Design review of an antibody Fv against holo-[acyl-carrier-protein] synthase

The starting design is an antibody Fv that sits across helices and loops of bacterial holo-[acyl-carrier-protein] synthase. All structures and outcomes here are computed predictions, untested by experiment.

Target sequence: MPNSFMILGIGIDLIETARVAEKLGRSPGLRAKVFSPAEIAYCERMADPAQHFAGRFAAKEALLKALGFGLNGYLDLCDATVENNELGAPFFNFAGELKNIVAERGVARIHLSITHIQLAASAVVILEG

Starting design: VH: QITLKESGPTLVKPTQTLTLTCTVSGFSLTSYAVNWIRQPPGKALEWLGVIAGNDHKHYNAAFMSRLTITKDNSKNQVVLTMNNMDPVDTATYYCARGPGVDRYYQTAYWGQGTLVTVSS VL: DIQMTQSPSSLSASVGDRVTITCKASQDSFFDFAWYQQKPGKAPKLLIYDDYIRATGVPDRFSGSGYGTDFTFTISSLQPEDIATYFCQQLWGKALTFGQGTKLEIK

Folding the sequences together gives this model.
């Protein structure tokens, strides 16, 4: 039998909140490419939406780093929706091409943690299989 | 020192298959994507395709029916194969390093390019 | 598909002039925008990435800016060594799309 788990990948990302706000302001269509409608609605309800957009962006970048992606630009990152469970902990819900990529890698469990301060947001992703 | 160098035939007859090799140094093909880009004489750059560190590939739709990109990580080589060459495919072909595992786009490292002429 | 409309296609200016080149993308969902300089017989050289960040070793006279689908590249004071063709470039999904180029000459 295989071991009970094995780390298939790890990714971390750190981004300035102001840079995310600037990019979203300069490229309004970028929001829909990166964030699902549910994520947009969630972040826009917050007192400081920029921090929450930055956290979710960092989570998606960390995911792609953990998967070993070095492609030009983006997959449809809106297909990796960050949601919160009853305790407020974040997790991914996948659709589209990204769902197939995750499954093809043999990933059994994904660990996600997000933190932010006024100036920056960070996320870590660990893939287990 | 990061380098990329294209090699292969400089003259190809119409209908033949072109095979070009990009040999890289100073970085790992498991960590960085490599793009193939061409430029017909006097014309704009045309992106052909990309292969990522994890072997995921994406091709320009205009070329995907006759284009294949493969690599050998241990030999530091990325190979472009293009079937059914036509005189309009005459161009300088470049390989260029794409984004790494950090995922921020920056294409600062290009090969010198190789001119491929397609004629009878 | 995404289209890039770069203008002007050619430009003549005097040393010391302010030079402006524009690119318009057909869609506003882009994440990064870049500008390249290409001299005859050479591969393109990256000047500006992430819309406005100068690449290492690129002089201060080169700058970029943009909003929505409209992007501008500026040389604040043209120098003789700036004779080249300039290209904008965008990312769309996993693809690179290049503008048609602006050939810059000194009067």
């Amino acid at each position: 039998m295989p071991n009970s788990f094995m780390i298939l990948g790890i990714g971390i990302d750190l981004i300035e909140t102001a840079r995310v706000a600037e990019k979203l302001g300069r490229s309004p269509g970028l929001r829909a490419k990166v964030f699902s409608p549910a994520e947009i609605a969630y972040c826009e309800r917050m007192a400081d939406p920029a921090q929450h957009f930055a956290g979710r962006f960092a989570a998606k970048e960390a995911l792609l780093k953990a998967l070993g992606f070095g492609l030009n630009g983006y997959l449809d990152l809106c297909d990796a929706t960050v949601e919160n469970n009853e305790l407020g902990a974040p997790f991914f819900n996948f659709a589209g091409e990204l769902k197939n990529i995750v499954a093809e890698r043999g990933v059994a469990r994904i660990h996600l943690s997000i933190t932010h301060i006024q100036l920056a947001a960070s996320a870590v992703v660990i893939l287990e299989g | 020192q990061i380098t990329l160098k294209e090699s292969g035939p400089t003259l190809v007859k119409p209908t033949q298959t072109l095979t070009l090799t990009c040999t890289v140094s100073g970085f790992s093909l498991t960590s960085y994507a490599v793009n193939w880009i061409r430029q017909p004489p006097g014309k704009a750059l045309e992106w052909l395709g990309v292969i990522a560190g994890n072997d995921h590939k994406h091709y320009n739709a205009a070329f995907m029916s006759r284009l294949t990109i493969t690599k050998d990580n241990s030999k530091n080589q990325v190979v472009l194969t293009m079937n059914n060459m036509d005189p309009v495919d005459t161009a300088t072909y470049y390989c260029a390093r794409g984004p790494g595992v950090d995922r921020y786009y920056q294409t600062a490292y290009w090969g010198q390019g190789t001119l491929v002429t397609v004629s009878s | 598909d995404i289209q890039m409309t770069q203008s002007p296609s050619s430009l003549s200016a005097s040393v010391g002039d302010r030079v402006t080149i524009t690119c318009k993308a057909s869609q506003d969902s882009f994440f990064d925008f870049a500008w390249y300089q290409q001299k005859p017989g050479k591969a393109p050289k990256l000047l500006i990435y992430d819309d406005y960040i100068r690449a290492t070793g690129v002089p201060d006279r080169f700058s970029g800016s943009g909003y929505g689908t409209d992007f501008t590249f500026t040389i604040s004071s043209l120098q003789p060594e700036d004779i080249a063709t300039y290209f904008c470039q965008q990312l769309w999904g996993k693809a690179l799309t290049f503008g048609q180029g602006t050939k810059l000459e000194i009067k």

Binder residues carry H: for the heavy chain or L: for the light, and unprefixed residues belong to the target. Numbering runs sequentially along each chain, without an antibody scheme.

The heavy chain covers the target loop around G68 to N72. In CDR-H2, H:A52, H:N54 and H:H56 lie along it, while H:N35 hydrogen-bonds to N72 and H:R103 forms a salt bridge with nearby E61. The light chain faces a charged helix, pairing L:D50 with R19, L:D51 with R26 and L:Y52 with E22. Each variant is compared with its parent, the best design up to that point.

With L:F30→L installed, the Fv is predicted to be an equivalent binder. The CDR-L1 phenylalanine only grazes target L30, and leucine rests against it more fully. Either hydrophobic side chain seems to serve, and the parent stays.

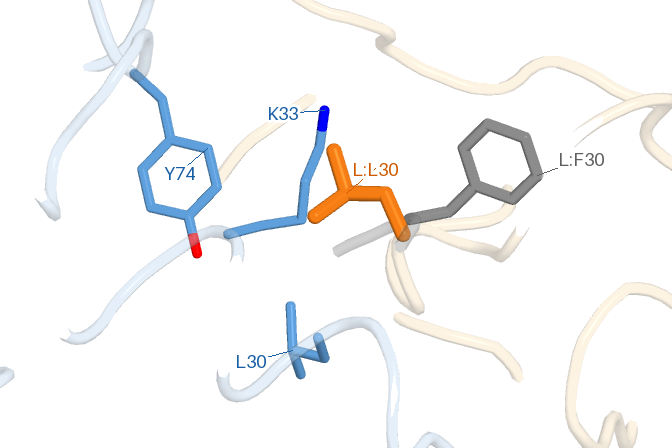
L:F30→L beside target L30, K33 and Y74, with the old side chain gray, the new one orange and target residues blue. These views use one predicted model apiece and draw its polar contacts as dashes; the text counts only contacts that most of the models share.

For the H:V101→G variant, the modelled interface binds no differently. Glycine gives up the CDR-H3 valine's faint contact with K65, and the Fv moves. A new H:D102 salt bridge to K65 may offset the lost bonds from H:N35 to N72 and L:D50 to R19. Valine is retained.

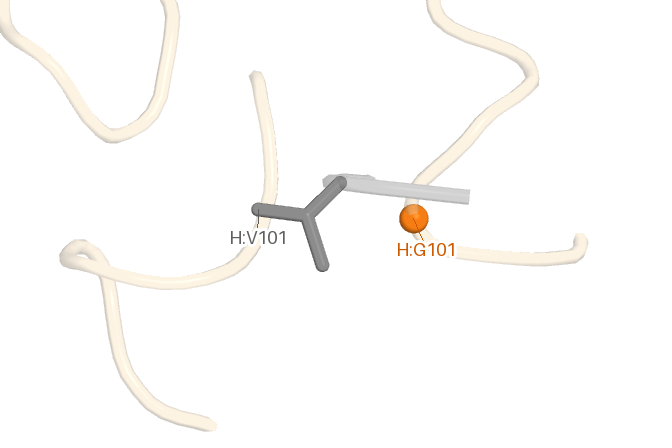
H:V101→G, with the parent laid onto the new pose.

Computationally, the binder carrying H:Y104→S binds comparably to the parent. The CDR-H3 tyrosine skims target L14, I15 and R19, whereas serine holds no lasting contact. The ring appears to add little here, but remains.

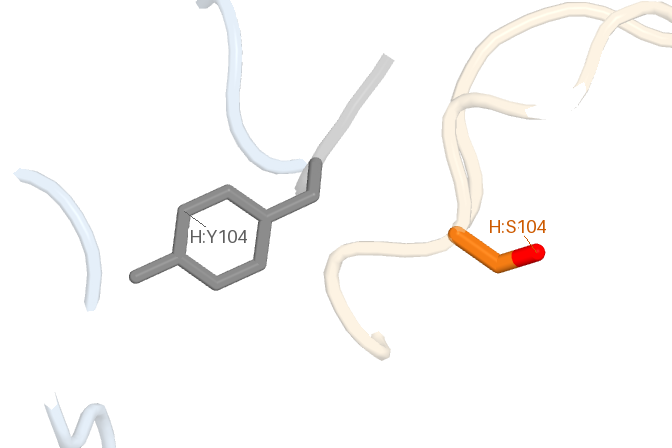
H:Y104→S, with the parent superimposed on the variant's pose.

Once L:D51→N is made, the predicted interaction is undermined, and the mutation is dropped. The CDR-L2 salt bridge to R26 gives way to glancing contacts with K23 and R26, and L:G68 loses its backbone hydrogen bond to R26. Since asparagine is similar in size but neutral, charge is probably what matters.

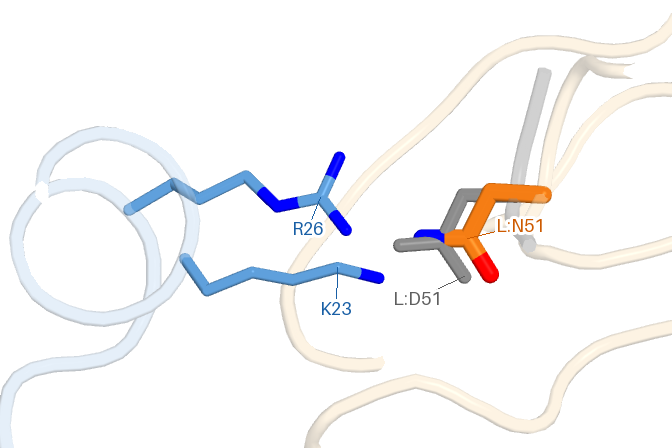
L:D51→N with target K23 and R26.

With H:N54→F installed, the Fv is expected to be an inferior binder. Asparagine hydrogen-bonds to the backbone of target L67 and nestles against G68 and F69. Phenylalanine cannot make that bond and lies against R105 instead, while the Fv repositions and L:F31 leaves K23. Asparagine stays.

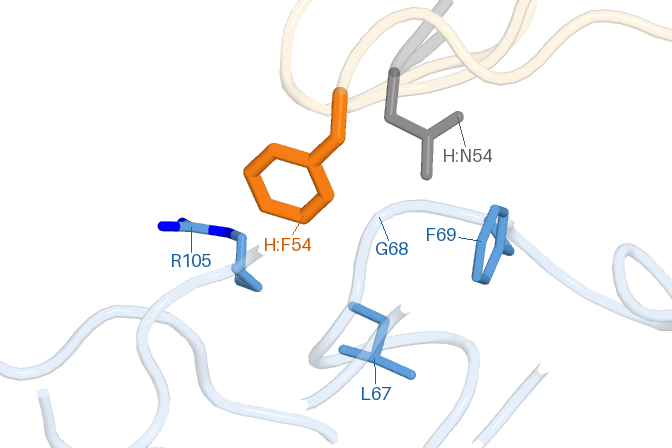
H:N54→F with target L67, G68, F69 and R105.

The H:P99→I interface binds no differently in the prediction. The CDR-H3 proline rests on G70, L71 and N72, while isoleucine finds no regular partner. The Fv resettles, breaking the H:N35 bond to N72 and bringing H:D102 into a salt bridge with K65, though close to the like-charged D13. These changes may balance, and proline is kept.

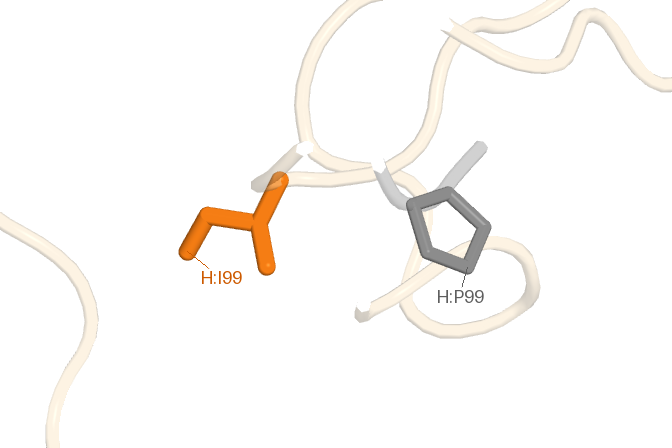
H:P99→I, with the parent laid onto the new pose.

Computationally, the binder carrying H:A33→F compares very unfavorably with the parent and is discarded. The CDR-H1 alanine lightly brushes G70, but the variant cannot be placed reliably on the target. A bulky ring may not fit beside this loop, although there are no contacts to confirm it.

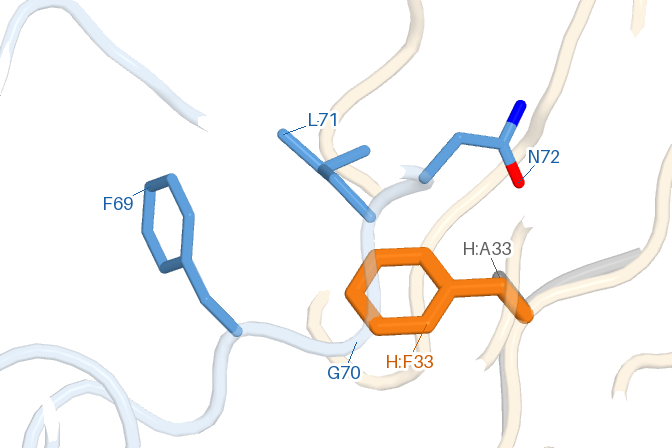
H:A33→F laid onto the parent's pose, with target F69, G70, L71 and N72.

Once H:N35→T is made, predicted binding is preserved. The shorter CDR-H1 side chain loses the hydrogen bond to N72, and as the Fv moves, L:L91 leaves N72 and L:F31 leaves K23. H:D102 again approaches D13 and pairs with K65, perhaps compensating. The parent stands.

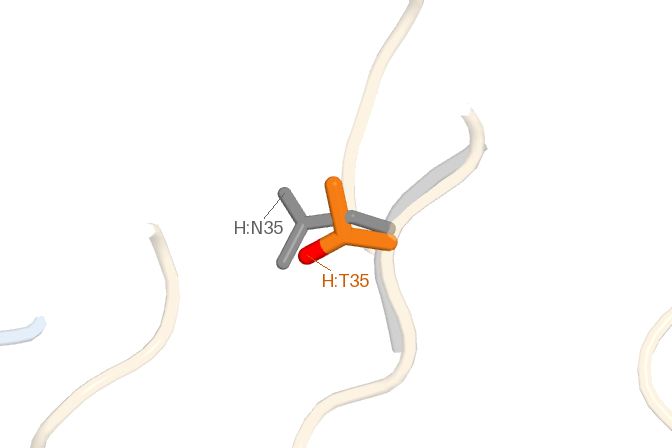
H:N35→T, with the parent superimposed on the variant's pose.

With L:D51→A installed, the Fv is predicted to be a far inferior binder, so aspartate stays. Alanine cannot form the R26 salt bridge, and no dependable bound arrangement emerges. Together with the asparagine result, this suggests that removing the charge hurts and removing the whole polar group hurts more.

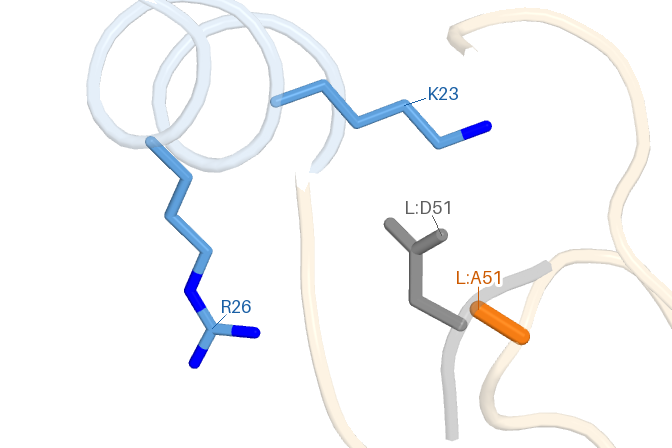
L:D51→A with target K23 and R26.

For the H:H56→Y variant, the modelled interface binds better, and it becomes the parent. Histidine lies against F69 and L71. Tyrosine keeps F69, extends to Y74, E97 and I101, and hydrogen-bonds to E97. A longer aromatic with a polar tip plausibly suits this hydrophobic patch with an acidic edge. Elsewhere, H:Y104 gains a hydrogen bond to R19 and H:Y105 meets N72.

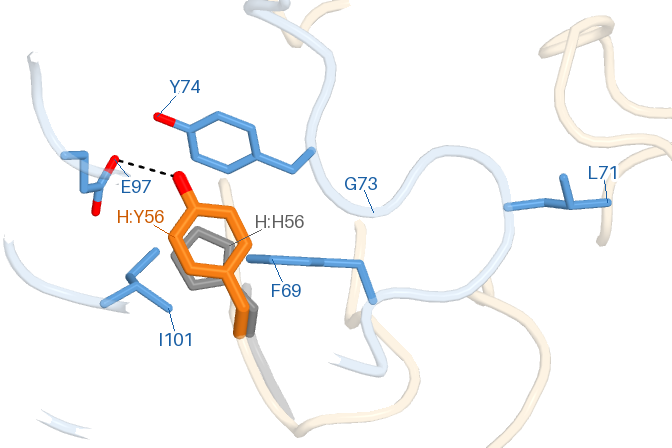
H:H56→Y with target F69, L71, G73, Y74, E97 and I101.

Computationally, the binder carrying L:Y52→R binds comparably to this parent. The CDR-L2 tyrosine hydrogen-bonds to E22 and leans on E22 and R26, whereas arginine lies along R26 despite their shared charge. Contacts from H:Y56 to Y74, H:Y105 to N72 and L:D51 to K23 also lapse. The contacts do not explain this tolerance, and tyrosine remains.

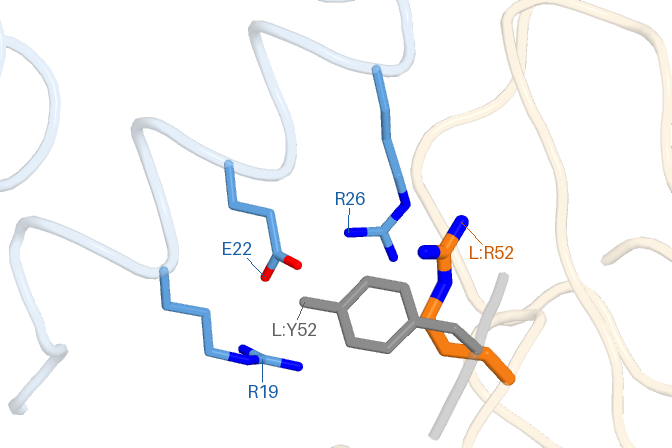
L:Y52→R with target R19, E22 and R26.

Once H:N54→Y is made, the predicted interaction is weakened, and the parent is kept. Like phenylalanine, tyrosine trades target L67, G68 and F69 for R105. H:Y56 also loses its bond to E97, and L:K94 leaves Y74. New backbone hydrogen bonds from H:G53 to G68 and H:V101 to K65 apparently fail to compensate.

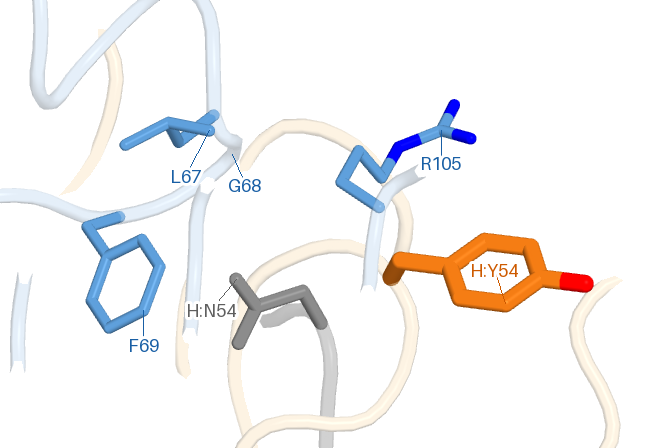
H:N54→Y with target L67, G68, F69 and R105.

With H:N54→T installed, the Fv is expected to be a poorer binder and is set aside. Threonine only skims G68, losing the hydrogen bonds to the backbone of target L67 and G68, while L:D50 loses a salt bridge to K23. Small and large replacements alike forfeit the L67 bond, which points to the asparagine amide as the useful feature.

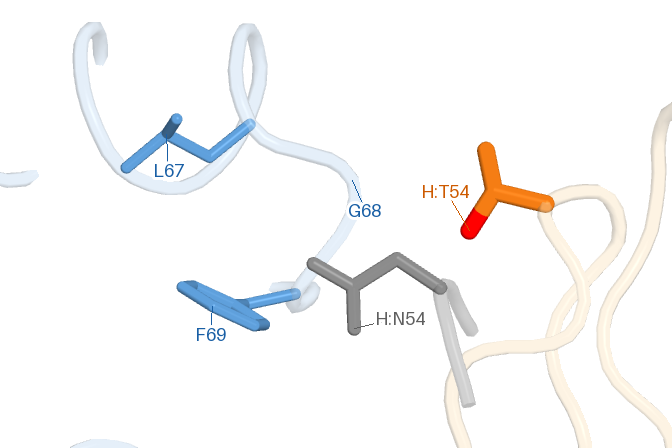
H:N54→T with target L67, G68 and F69.

For the H:Y105→H variant, the computed interface binds no differently. Histidine gives up the CDR-H3 tyrosine's contacts with N72 and target L75, and H:Y104 loses its bond to R19. H:P99 settles against N72, possibly filling in. The mutation is not adopted.

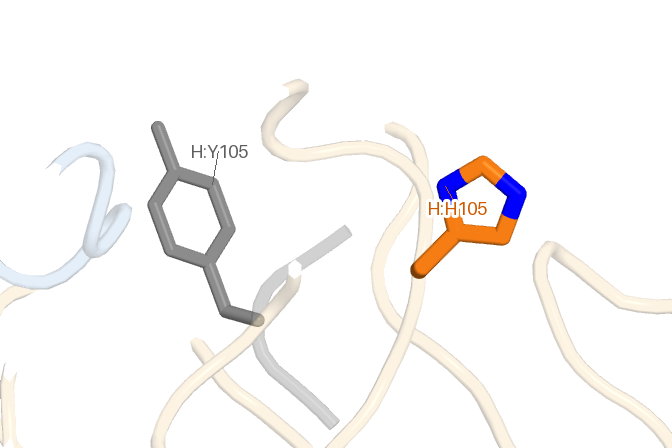
H:Y105→H, with the parent laid onto the new pose.

Computationally, the binder carrying H:A52→Y compares favorably with the parent and replaces it. Alanine touches F69 and G73 in that parent, and tyrosine keeps both while reaching Y74. H:P99 also meets N72, and H:G100 gains a backbone hydrogen bond with target L71. The ring may fill space along the loop and help seat CDR-H3.

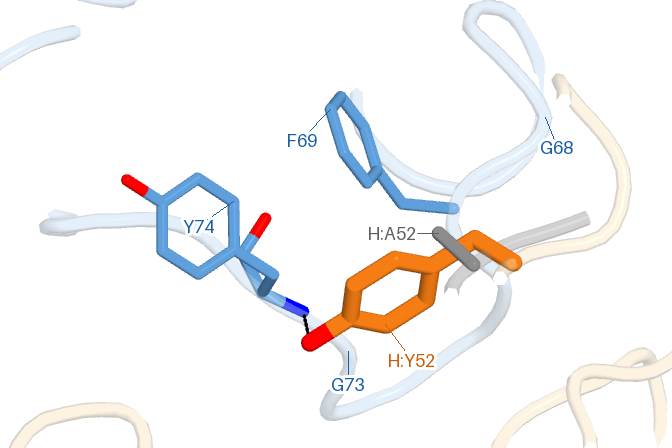
H:A52→Y with target G68, F69, G73 and Y74.

Once L:Y52→R is made in this new parent, predicted binding is again preserved. Arginine now replaces the E22 hydrogen bond with a salt bridge but still sits against R26, so attraction and repulsion may cancel. L:L91 gains contact with target L75 while H:Y52 loses Y74. The parent is unchanged.

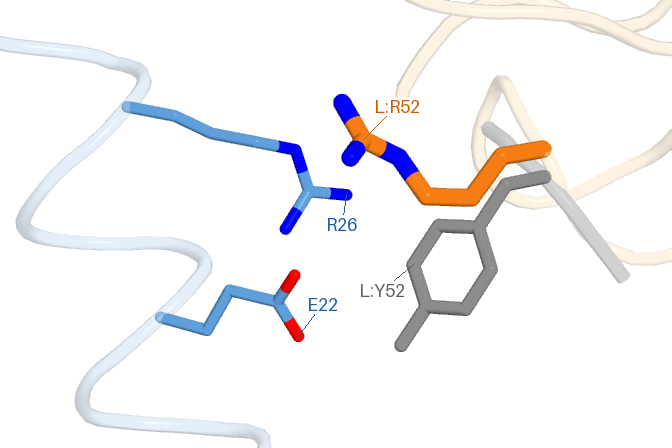
L:Y52→R with target E22 and R26.

With H:Y52→V installed, the Fv is predicted to be an inferior binder, and tyrosine stays. Valine holds F69 but misses G73 and Y74. The Fv moves, losing the H:N54 backbone bond to G68, the H:P99 contact with N72 and an H:R103 salt bridge to D13. A short, branched side chain seems unable to span the loop.

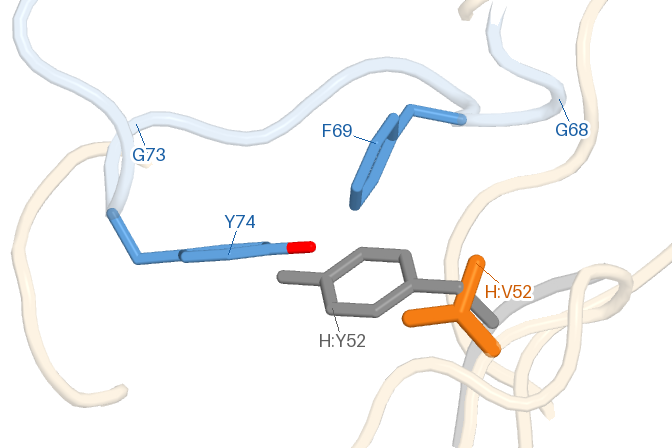
H:Y52→V with target G68, F69, G73 and Y74.

The best design overall carries H:H56→Y and H:A52→Y. It is predicted to bind far better than the start, with moderate confidence in its modelled interface.

Final design: VH: QITLKESGPTLVKPTQTLTLTCTVSGFSLTSYAVNWIRQPPGKALEWLGVIYGNDYKHYNAAFMSRLTITKDNSKNQVVLTMNNMDPVDTATYYCARGPGVDRYYQTAYWGQGTLVTVSS VL: DIQMTQSPSSLSASVGDRVTITCKASQDSFFDFAWYQQKPGKAPKLLIYDDYIRATGVPDRFSGSGYGTDFTFTISSLQPEDIATYFCQQLWGKALTFGQGTKLEIK

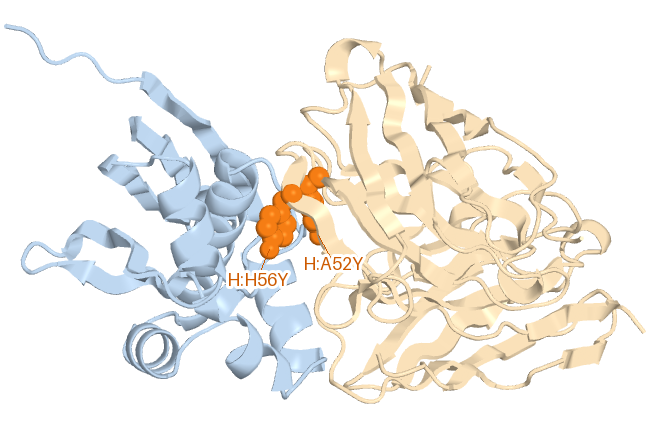
The final complex, with the target pale blue, the binder pale orange and the changed side chains H:Y52 and H:Y56 as orange spheres.

The predictions favor a binder that holds two parts of this target. Over the loop from G68 to Y74, they favor tyrosines at H:52 and H:56, with rings against F69 and its neighbors and a hydrogen bond from H:Y56 to E97. Between them, H:54 is best left as asparagine, bonded to the target backbone. On the charged helix, they favor aspartate at L:51 opposite R26. In the final model, L:D50 also pairs with R19 and K23, and H:R103 with D13, though neither is tested by mutation.

The predictions argue against neutralizing L:D51, putting an aromatic or threonine at H:54, shrinking H:Y52 to valine, or placing a large ring at H:33. The substitutions tried at L:30, L:52, H:35 and across CDR-H3 make little difference even when contacts change, so a modelled contact alone is weak evidence that a position carries the interface.